# Substitutions in an antibody Fv against an actinomycete carrier domain

The target, a carrier domain-containing protein from Actinomycetes: MTVPESQVADELMGFIRTEFLDGDPAGELTDETPLLAWGVLDSFKTARLLSFIEDELGSPIPPAELYAGNFRDIRSIAAMVHANGGRARAARQDTAQ

The starting Fv: VH: QVQLVQSGAEVKKPGSSVKVSCKASGGSFLNLDISWVRQAPGQGLEWMGWILTLFGDTNYAQKFQGRVIITADESSNTAYMELNSLKSEDTAVYYCAKMTRTTGTTSILSRTTILDIWGQGTMVTVSS VL: DIVLTQTPLSLPVSLGDQASISCRSSQSLSYGGGPDRLHWYLQKPGQSPKLLIYKASDRFSGVPDRFSGSGSGTDFTLKISRVEAEDLGVYFCSQSNLDLRFTFGAGTKLELK

A model of the two together, with the target as the first chain:
């Protein structure tokens, strides 16, 4: 079973609030907040985010997916992570046969 | 000390294209976030679009959508603005300017972005 | 897009005069209760624009204290307490909304009488 996309978004929301926004005490972050344009992500923070996705969400991100369209907002990141989880699960089903 | 140095003046015919370069020098860049702004003779400033170094993300003013392409080459610390299908109304000085956020990272809505370092400008003349 | 209306478009002065320039925005620039995202630039003859004031009232590094900005929401003012020759040129207000779609006022030319 892949993790639901909305749950991935919730996990990303929590991580970004805690690690990049000092808890986001004003509650300003949304899943549509422009992460690139508003500078929530930079190269160092992106590397930390990728580590979180790989280590805590179990979803390694292929280099081909490292582009602006996938990282503009949390909704986009969650969709990418969810899609990768589905591909990984499908690949395991093929080899289990 | 960061400086932005632009390519030289150009004379173009209507219907052609121009590509202006903007090279950043005098510092180490973690990002090269560049806006392009033009100024027709005797007129005001008109924002054209920007590029963010992270993933090469772009945003264009609606007036230029479909005619402008903004790119960057991180290995040479150079941003480029290409304007296609030139018209006489495109005669202007074209500036690149560095985008800089002015506050810390903890409050998203407290942020603003300024254009704190400008290139010297590139005159593009479009005439038949 | 947010429209910025500057007045006057031309401001003739004598050196030593006080000068005042107005910028009015079509929308509030204090999105979500944050700072007013209104900035002022000076373009001296033959030069690129240079930042003077950001967030309505904060002077940029190296800007003399004879320049001051004020206002909030939609109405903003730039004042020069004693105009010097180096202050002559065109002043632009600008906004950087949360989408970073910059707009500029039409400019105010500060010139000698």
């Amino acid at each position: 079973m892949t993790v639901p996309e909305s749950q991935v978004a919730d996990e990303l929301m929590g991580f970004i609030r805690t690690e990049f926004l000092d808890g986001d005490p004003a509650g300003e972050l949304t899943d549509e907040t422009p992460l690139l344009a508003w500078g929530v992500l930079d190269s160092f923070k992106t590397a930390r985010l990728l580590s979180f996705i790989e280590d805590e969400l179990g979803s390694p991100i292929p280099p081909a997916e490292l582009y602006a369209g996938n990282f503009r907002d949390i909704r986009s990141i969650a969709a990418m992570v969810h899609a990768n989880g589905g591909r990984a699960r499908a690949a395991r089903q093929d080899t289990a046969q | 000390q960061v400086q932005l140095v632009q390519s030289g003046a150009e004379v173009k015919k209507p219907g052609s294209s121009v590509k202006v370069s903007c090279k950043a020098s005098g510092g180490s860049f973690l990002n090269l976030d560049i806006s392009w702004v033009r100024q027709a003779p005797g007129q005001g400033l008109e924002w054209m679009g920007w590029i963010l170094t992270l993933f090469g993300d772009t945003n264009y003013a609606q007036k230029f959508q479909g005619r402008v392409i903004i790119t960057a080459d991180e290995s040479s610390n150079t941003a480029y603005m290409e304007l296609n299908s030139l018209k006489s109304e495109d005669t202007a000085v074209y500036y690149c300017a560095k985008m800089t956020r002015t506050t810390g990272t903890t409050s998203i809505l407290s942020r603003t972005t300024i254009l704190d370092i400008w290139g010297q400008g590139t005159m593009v003349t479009v005439s038949s | 897009d947010i429209v910025l209306t500057q007045t006057p478009l031309s401001l003739p002065v004598s050196l030593g005069d006080q000068a005042s320039i107005s910028c009015r925005s079509s929308q509030s620039l204090s999105y979500g209760g944050g700072p007013d995202r209104l900035h002022w630039y000076l373009q001296k003859p033959g030069q690129s624009p240079k930042l003077l004031i950001y967030k309505a009232s904060d002077r940029f590094s190296g800007v003399p204290d004879r320049f001051s900005g004020s206002g909030s929401g939609t109405d903003f003012t730039l004042k020069i307490s004693r105009v010097e020759a180096e202050d002559l040129g065109v002043y632009f207000c600008s906004q950087s909304n949360l989408d970073l779609r910059f707009t500029f006022g039409a400019g105010t030319k500060l010139e000698l009488k």

Numbering is sequential along each chain. Antibody residues are marked VH or VL, and unmarked residues belong to the target.

The site spanned short helices and neighboring loops. In the starting model, CDR-H2 covered a largely hydrophobic patch that included Leu36, Leu66, Tyr67 and Phe71. CDR-H3 lay against Leu21, Glu28 and Trp38, while CDR-L3 met Ala37 and Trp38.

All structures were predicted, and each effect reflects a computed assessment of the interface rather than an experiment. Every design was built on and compared with the best so far, called the parent.

## Design 1: VH Leu54Gly and VL Leu98Phe

This pair was disfavored by the calculation. VH Leu54 had packed against Leu36, Leu41 and Asp42, whereas glycine only grazed Ser43. VL Phe98 reached Pro34 and kept the packing on Trp38, but lost a backbone hydrogen bond to it. The Fv shifted, and the salt bridge from VH Asp57 to Arg72 disappeared. Removing the leucine side chain plausibly loosened CDR-H2, although neither substitution was isolated.

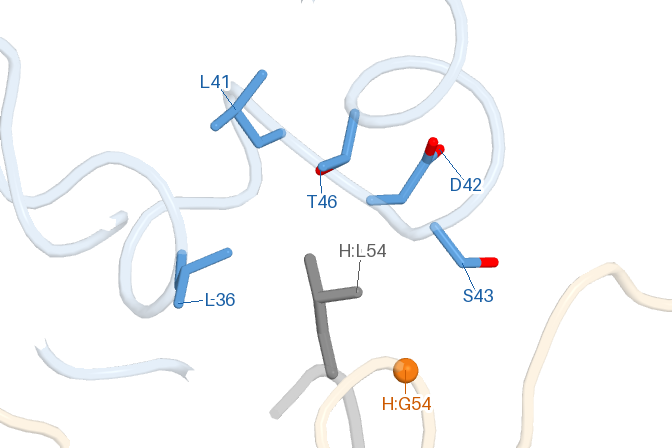
VH Leu54Gly near Leu36, Leu41, Asp42 and Ser43, with the old side chain in gray, the new in orange and target residues in blue. Dashes in these pictures mark polar contacts in a single prediction; the text goes by what most predictions agree on, which may be fewer bonds.

## Design 2: VH Phe55Val and VL Leu100Thr

Predicted binding improved, and this design became the parent. VH Val55 retained the phenylalanine's contacts with Leu36, Leu66, Tyr67, Ala68 and Phe71, gave up Thr46, and added a main-chain hydrogen bond with Ala68. VL Thr100 only brushed Ala37, where leucine had packed. VH Leu54 lost its original contacts, while VH Asn31 and VH Asp33 engaged Ser43. The smaller side chains may have let the loops settle differently.

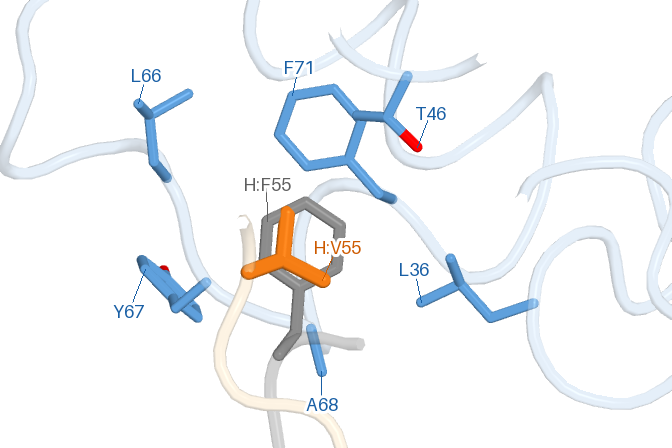
VH Phe55Val among Leu36, Thr46, Leu66, Tyr67, Ala68 and Phe71.

## Design 3: VH Asn31Leu and VH Arg111Phe

The modelled interface improved, and both substitutions were carried forward. In CDR-H1, VH Leu31 packed on Phe44, where asparagine had met Ser43. In CDR-H3, VH Arg111 had hydrogen-bonded to the Phe20 backbone but lay near the positive Lys45; phenylalanine instead packed against Leu21, Gly39 and Val40. VL Thr100 also gained a bond to the Ala37 backbone. Added nonpolar contact and relief of repulsion could both have contributed.

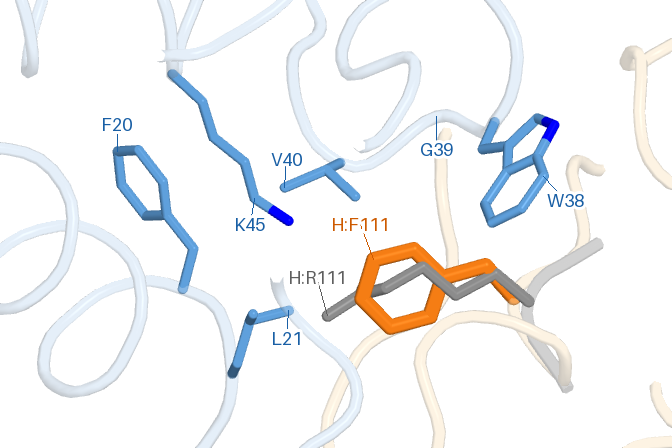
VH Arg111Phe beside Phe20, Leu21, Gly39, Val40 and Lys45.

## Design 4: VH Thr106Lys and VL Asp99Thr

Predicted binding was essentially unchanged, so design 3 remained the parent. VH Lys106 rested on Pro25 as threonine had, and VL residue 99 stayed at the fringe of Ala37 and Trp38. Neither change in charge created a new interaction.

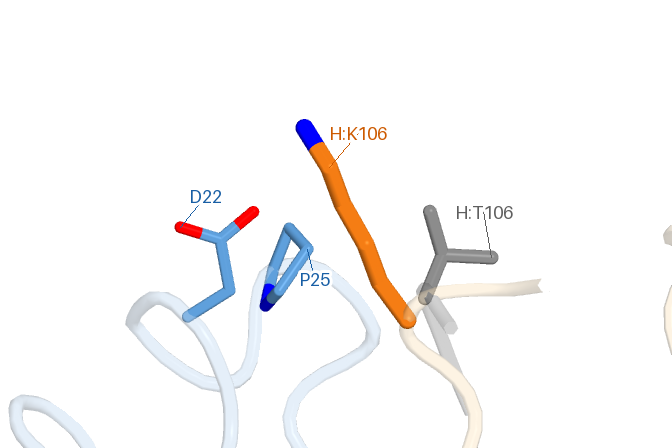
VH Thr106Lys near Asp22 and Pro25.

## Design 5: VH Ser107Tyr and VL Thr100Glu

A large predicted loss followed. In the parent, VH Ser107 hydrogen-bonded to Glu28, and VL Thr100 to the Ala37 backbone. The variant could not be placed reliably on the target, so its contacts offered no explanation. Tyrosine might have been too bulky, or glutamate poorly suited to backbone carbonyl oxygens, to which it cannot donate a hydrogen bond.

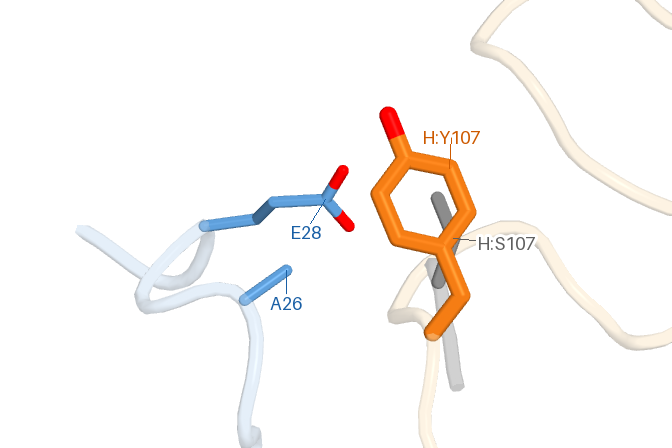
VH Ser107Tyr laid onto the parent's pose, near Ala26 and Glu28.

## Design 6: VH Thr53Gln and VH Ile108Ser

These substitutions were expected to reduce affinity. VH Gln53 kept the backbone hydrogen bond to Ser43 but lost the one made by threonine's hydroxyl. VH Ile108 had nestled among Leu21, Glu28, Leu29, Trp38 and Val40. Serine kept Leu21 and the backbone bond to Glu28, and gained a hydrogen bond to Asp24, but left the other hydrophobic residues. The new polar contact probably could not repay the lost packing.

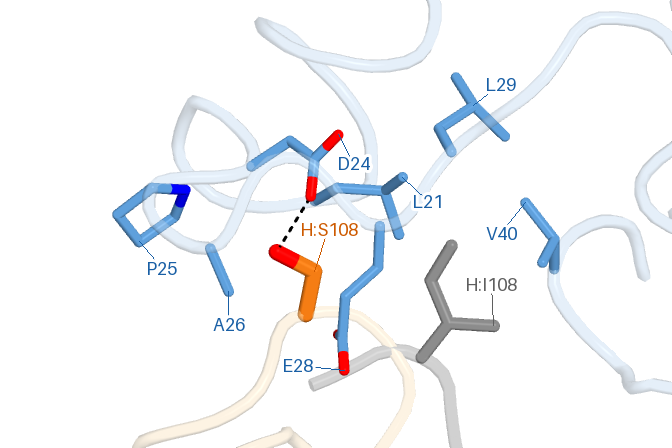
VH Ile108Ser with Leu21, Asp24, Glu28, Leu29 and Val40.

## Design 7: VH Asp33Ser and VL Thr100Leu

The modelled interface deteriorated sharply. VH Asp33 had sat near the like-charged Asp42, but it also hydrogen-bonded to both the backbone and side chain of Ser43. Serine removed the repulsion and those bonds together. VL Leu100 lost threonine's bond to Ala37, and VH Leu109 left Trp38. The aspartate's bonds may have been worth more than its charge cost, though the VL change could share responsibility.

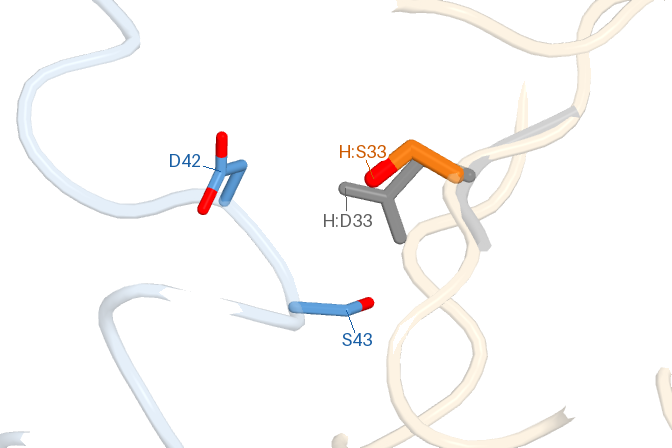
VH Asp33Ser opposite Asp42 and Ser43.

## Design 8: VH Thr53Lys and VL Asp99Asn

The calculation disfavored this combination. Like glutamine, VH Lys53 preserved only the backbone bond to Ser43. VL Asn99 remained peripheral, while neighboring VL Thr100 lost its bond to Ala37. A long, flexible side chain at VH position 53 may have supported the loop less well than compact threonine.

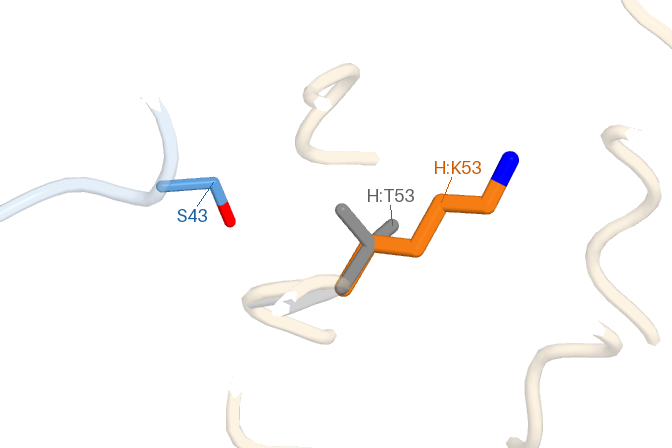
VH Thr53Lys beside Ser43.

## Design 9: VH Val55Leu and VH Asp57Asn

The calculation showed little difference, and the parent was retained. VH Leu55 reached Thr46 but gave up valine's packing and hydrogen bond with Ala68. VH Asn57 kept Ala68 and lost Leu36, as did VH Leu52. The hydrophobic patch apparently accepted another aliphatic residue, even without the main-chain bond.

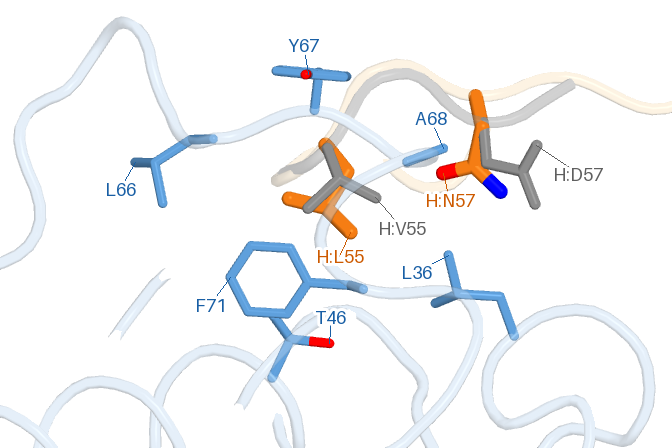
VH Val55Leu and VH Asp57Asn with Leu36, Thr46, Leu66, Tyr67, Ala68 and Phe71.

## Design 10: VL Leu98Phe and VL Thr100Arg

The result was a predicted gain, making this the new parent. VL Phe98 packed on Trp38 as leucine had, now with an aromatic ring. VL Arg100 replaced threonine's bond to Ala37 with bonds to the backbones of Leu36 and Leu41, a role suited to its long reach and multiple donors. The gain came despite VH Arg101 approaching Lys45. VL Leu98Phe had also appeared in design 1, so its outcome depended on the accompanying changes.

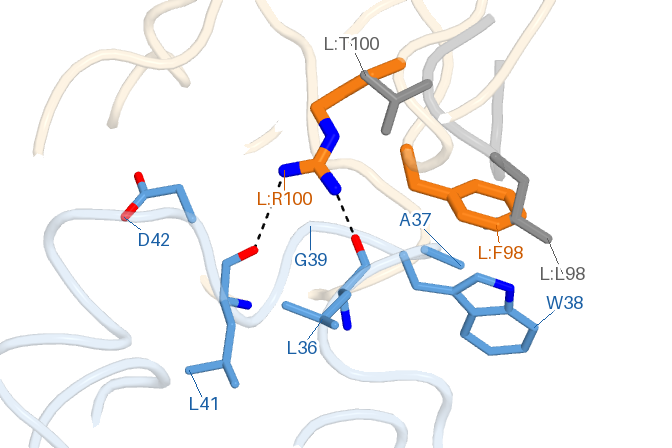
VL Thr100Arg and VL Leu98Phe with Leu36, Ala37, Trp38 and Leu41.

## Design 11: VH Thr53Ile and VL Arg100Ser

Predicted binding held steady, and design 10 stayed the parent. VH Ile53 preserved the backbone bond to Ser43, the only bond threonine made in this parent; both residues are β-branched. VL Ser100 made no consistent contact, while VH Leu32 gained a backbone bond to Ser43. Either the arginine's bonds mattered less than they appeared to, or gains elsewhere offset their loss.

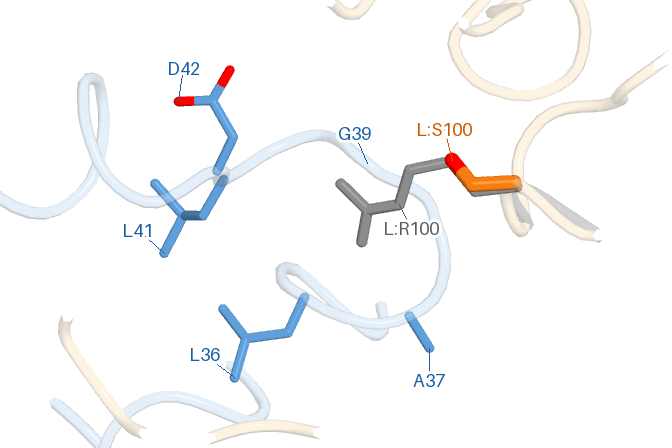
VL Arg100Ser near Leu36, Ala37 and Leu41.

## Design 12: VH Leu54Ile and VH Val55Trp

This pair was strongly disfavored by the calculation. VH Ile54 reproduced leucine's contacts with Ser43, Thr46 and Ala47. VH Trp55 touched all of valine's partners plus Thr46, but lacked the bond to Ala68. Design 9 had tolerated losing that bond, so crowding by the indole or altered loop geometry from isoleucine seemed likelier causes. Contacts also disappeared between VH Asp57 and Leu36, and between VL Arg100 and Leu41.

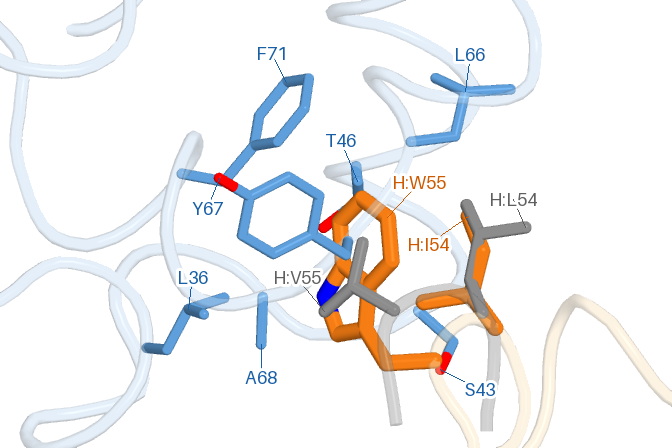
VH Val55Trp and VH Leu54Ile with Leu36, Ser43, Thr46, Tyr67 and Phe71.

## Design 13: VH Leu52Pro and VH Leu109Ile

Predicted binding was greatly reduced. VH Pro52 lost leucine's packing on Leu36, and VH Ile109 lost the contact with Trp38. Nearby, VH Leu54 no longer packed against or hydrogen-bonded to Ser43. Proline restricts the backbone and may have distorted CDR-H2, but two hydrophobic contacts were lost together and their costs could not be separated.

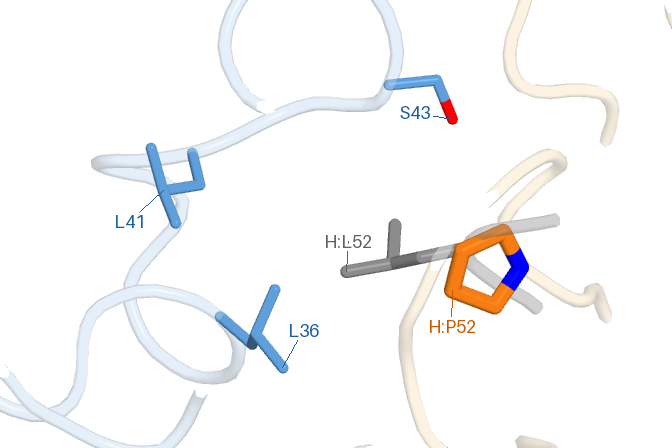
VH Leu52Pro near Leu36, Leu41 and Ser43.

## Design 14: VH Val55Ile and VL Asp99Ile

No clear change in affinity was predicted, and the parent stood. VH Ile55 exchanged Leu36 for Thr46 and lost the Ala68 hydrogen bond, while still covering Leu66, Tyr67, Ala68 and Phe71. VL Ile99 stayed marginal, like the aspartate. A medium-sized aliphatic residue again seemed sufficient at VH position 55.

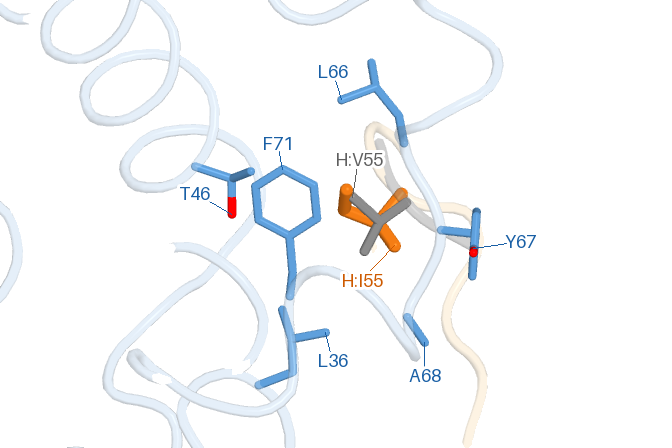
VH Val55Ile among Leu36, Thr46, Leu66, Tyr67, Ala68 and Phe71.

## Design 15: VH Leu32Ile and VH Phe111Tyr

The calculation rated this design level with the parent, which was kept. VH Leu32 had only skimmed Ser43, and isoleucine made no lasting contact. VH Tyr111 gave up phenylalanine's packing on Leu21, Gly39 and Val40, merely grazing Phe20 and Leu21. The contacts did not explain why this cost so little.

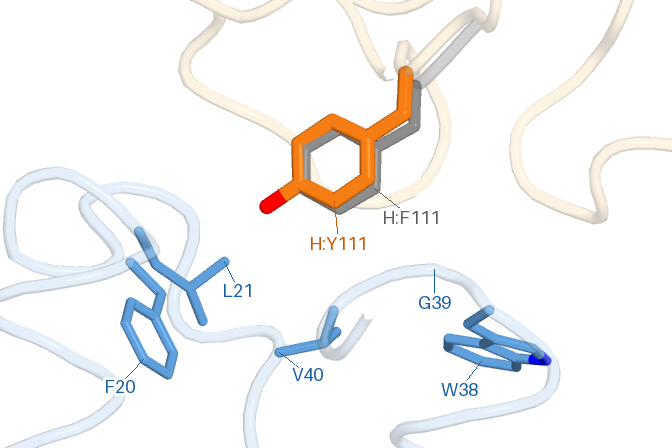
VH Phe111Tyr beside Phe20, Leu21, Gly39 and Val40.

## Design 16: VH Thr53Pro and VL Phe98Pro

The two prolines brought a predicted loss. Both VH Pro53 and its neighbor VH Leu54 lost their backbone bonds to Ser43, although VH Leu30 gained one. Proline lacks an amide hydrogen and may also have reshaped the turn. VL Pro98 still packed on Trp38, but VL Arg100 lost its bond to Leu41, so either loop could have contributed.

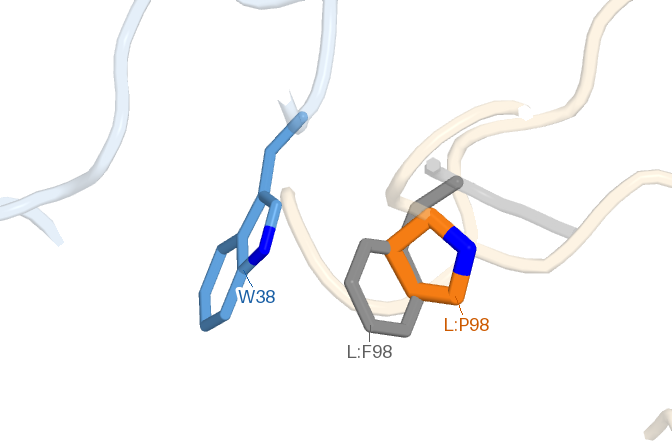
VL Phe98Pro against Trp38.

## Design 17: VH Leu30Ala and VH Ser107Asn

The modelled interface was about as good as the parent's, and neither substitution was kept. Alanine removed the faint contact between VH Leu30 and Ser43. VH Asn107 lost serine's hydrogen bond to Glu28, and VL Arg100 lost its bond to Leu41. The Glu28 bond thus appeared dispensable, and its loss alone was unlikely to explain design 5.

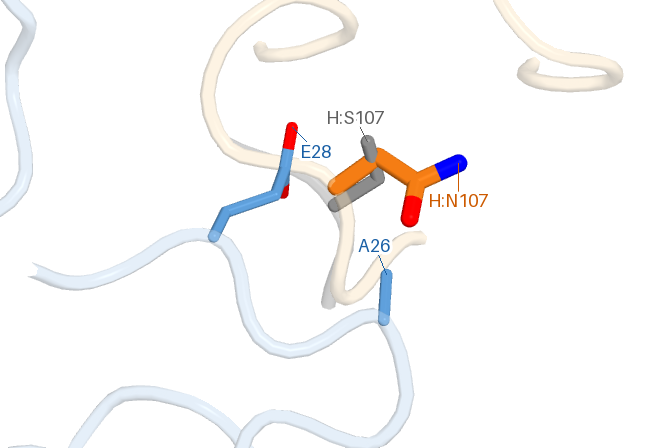
VH Ser107Asn near Ala26 and Glu28.

## The final design

Design 10 was the best overall, with a confidently modelled interface and a large predicted gain over the start. It carried VH Asn31Leu, VH Phe55Val, VH Arg111Phe, VL Leu98Phe and VL Leu100Arg.

Its sequence: VH: QVQLVQSGAEVKKPGSSVKVSCKASGGSFLLLDISWVRQAPGQGLEWMGWILTLVGDTNYAQKFQGRVIITADESSNTAYMELNSLKSEDTAVYYCAKMTRTTGTTSILSFTTILDIWGQGTMVTVSS VL: DIVLTQTPLSLPVSLGDQASISCRSSQSLSYGGGPDRLHWYLQKPGQSPKLLIYKASDRFSGVPDRFSGSGSGTDFTLKISRVEAEDLGVYFCSQSNFDRRFTFGAGTKLELK

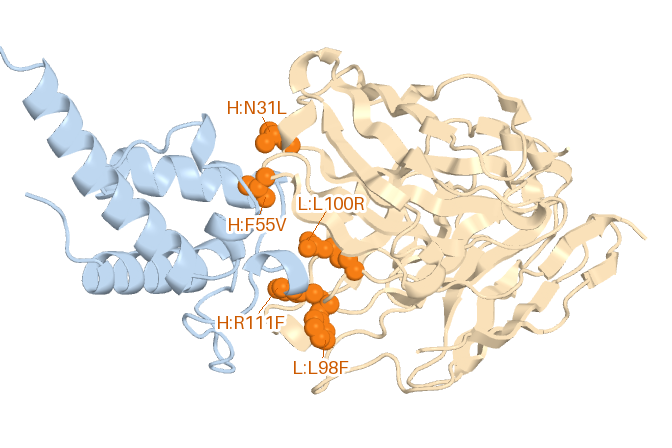
The final complex, with the target in pale blue, the Fv in pale orange and side chains that differ from the start as orange spheres.

## What the predictions favored at this site

Because substitutions came in pairs, each preference is an inference. The predictions favored hydrophobic coverage of two regions. The first, around Leu36, Leu66, Tyr67 and Phe71, took VH Leu52 and a medium aliphatic residue at VH 55. The second, around Leu21, Trp38 and Val40, took VH Ile108, VH Leu109 and VL Phe98, with an uncharged aromatic at VH 111. VH Leu31 added contact with Phe44.

Ser43 was the polar anchor, held by VH Asp33 and the backbone of VH 53 and VH 54. The calculation favored a β-branched residue at VH 53 and leucine at VH 54. At VL 100, arginine reached the target backbone, although serine was tolerated. VH 30, VH 32, VH 106 and VL 99 appeared to offer little.

The predictions argued against proline in CDR-H2, long polar residues at VH 53, bulky aromatics at VH 55 or VH 107, and glutamate at VL 100. They also disfavored designs that trimmed away the side chains of VH Asp33, VH Leu54 or VH Ile108.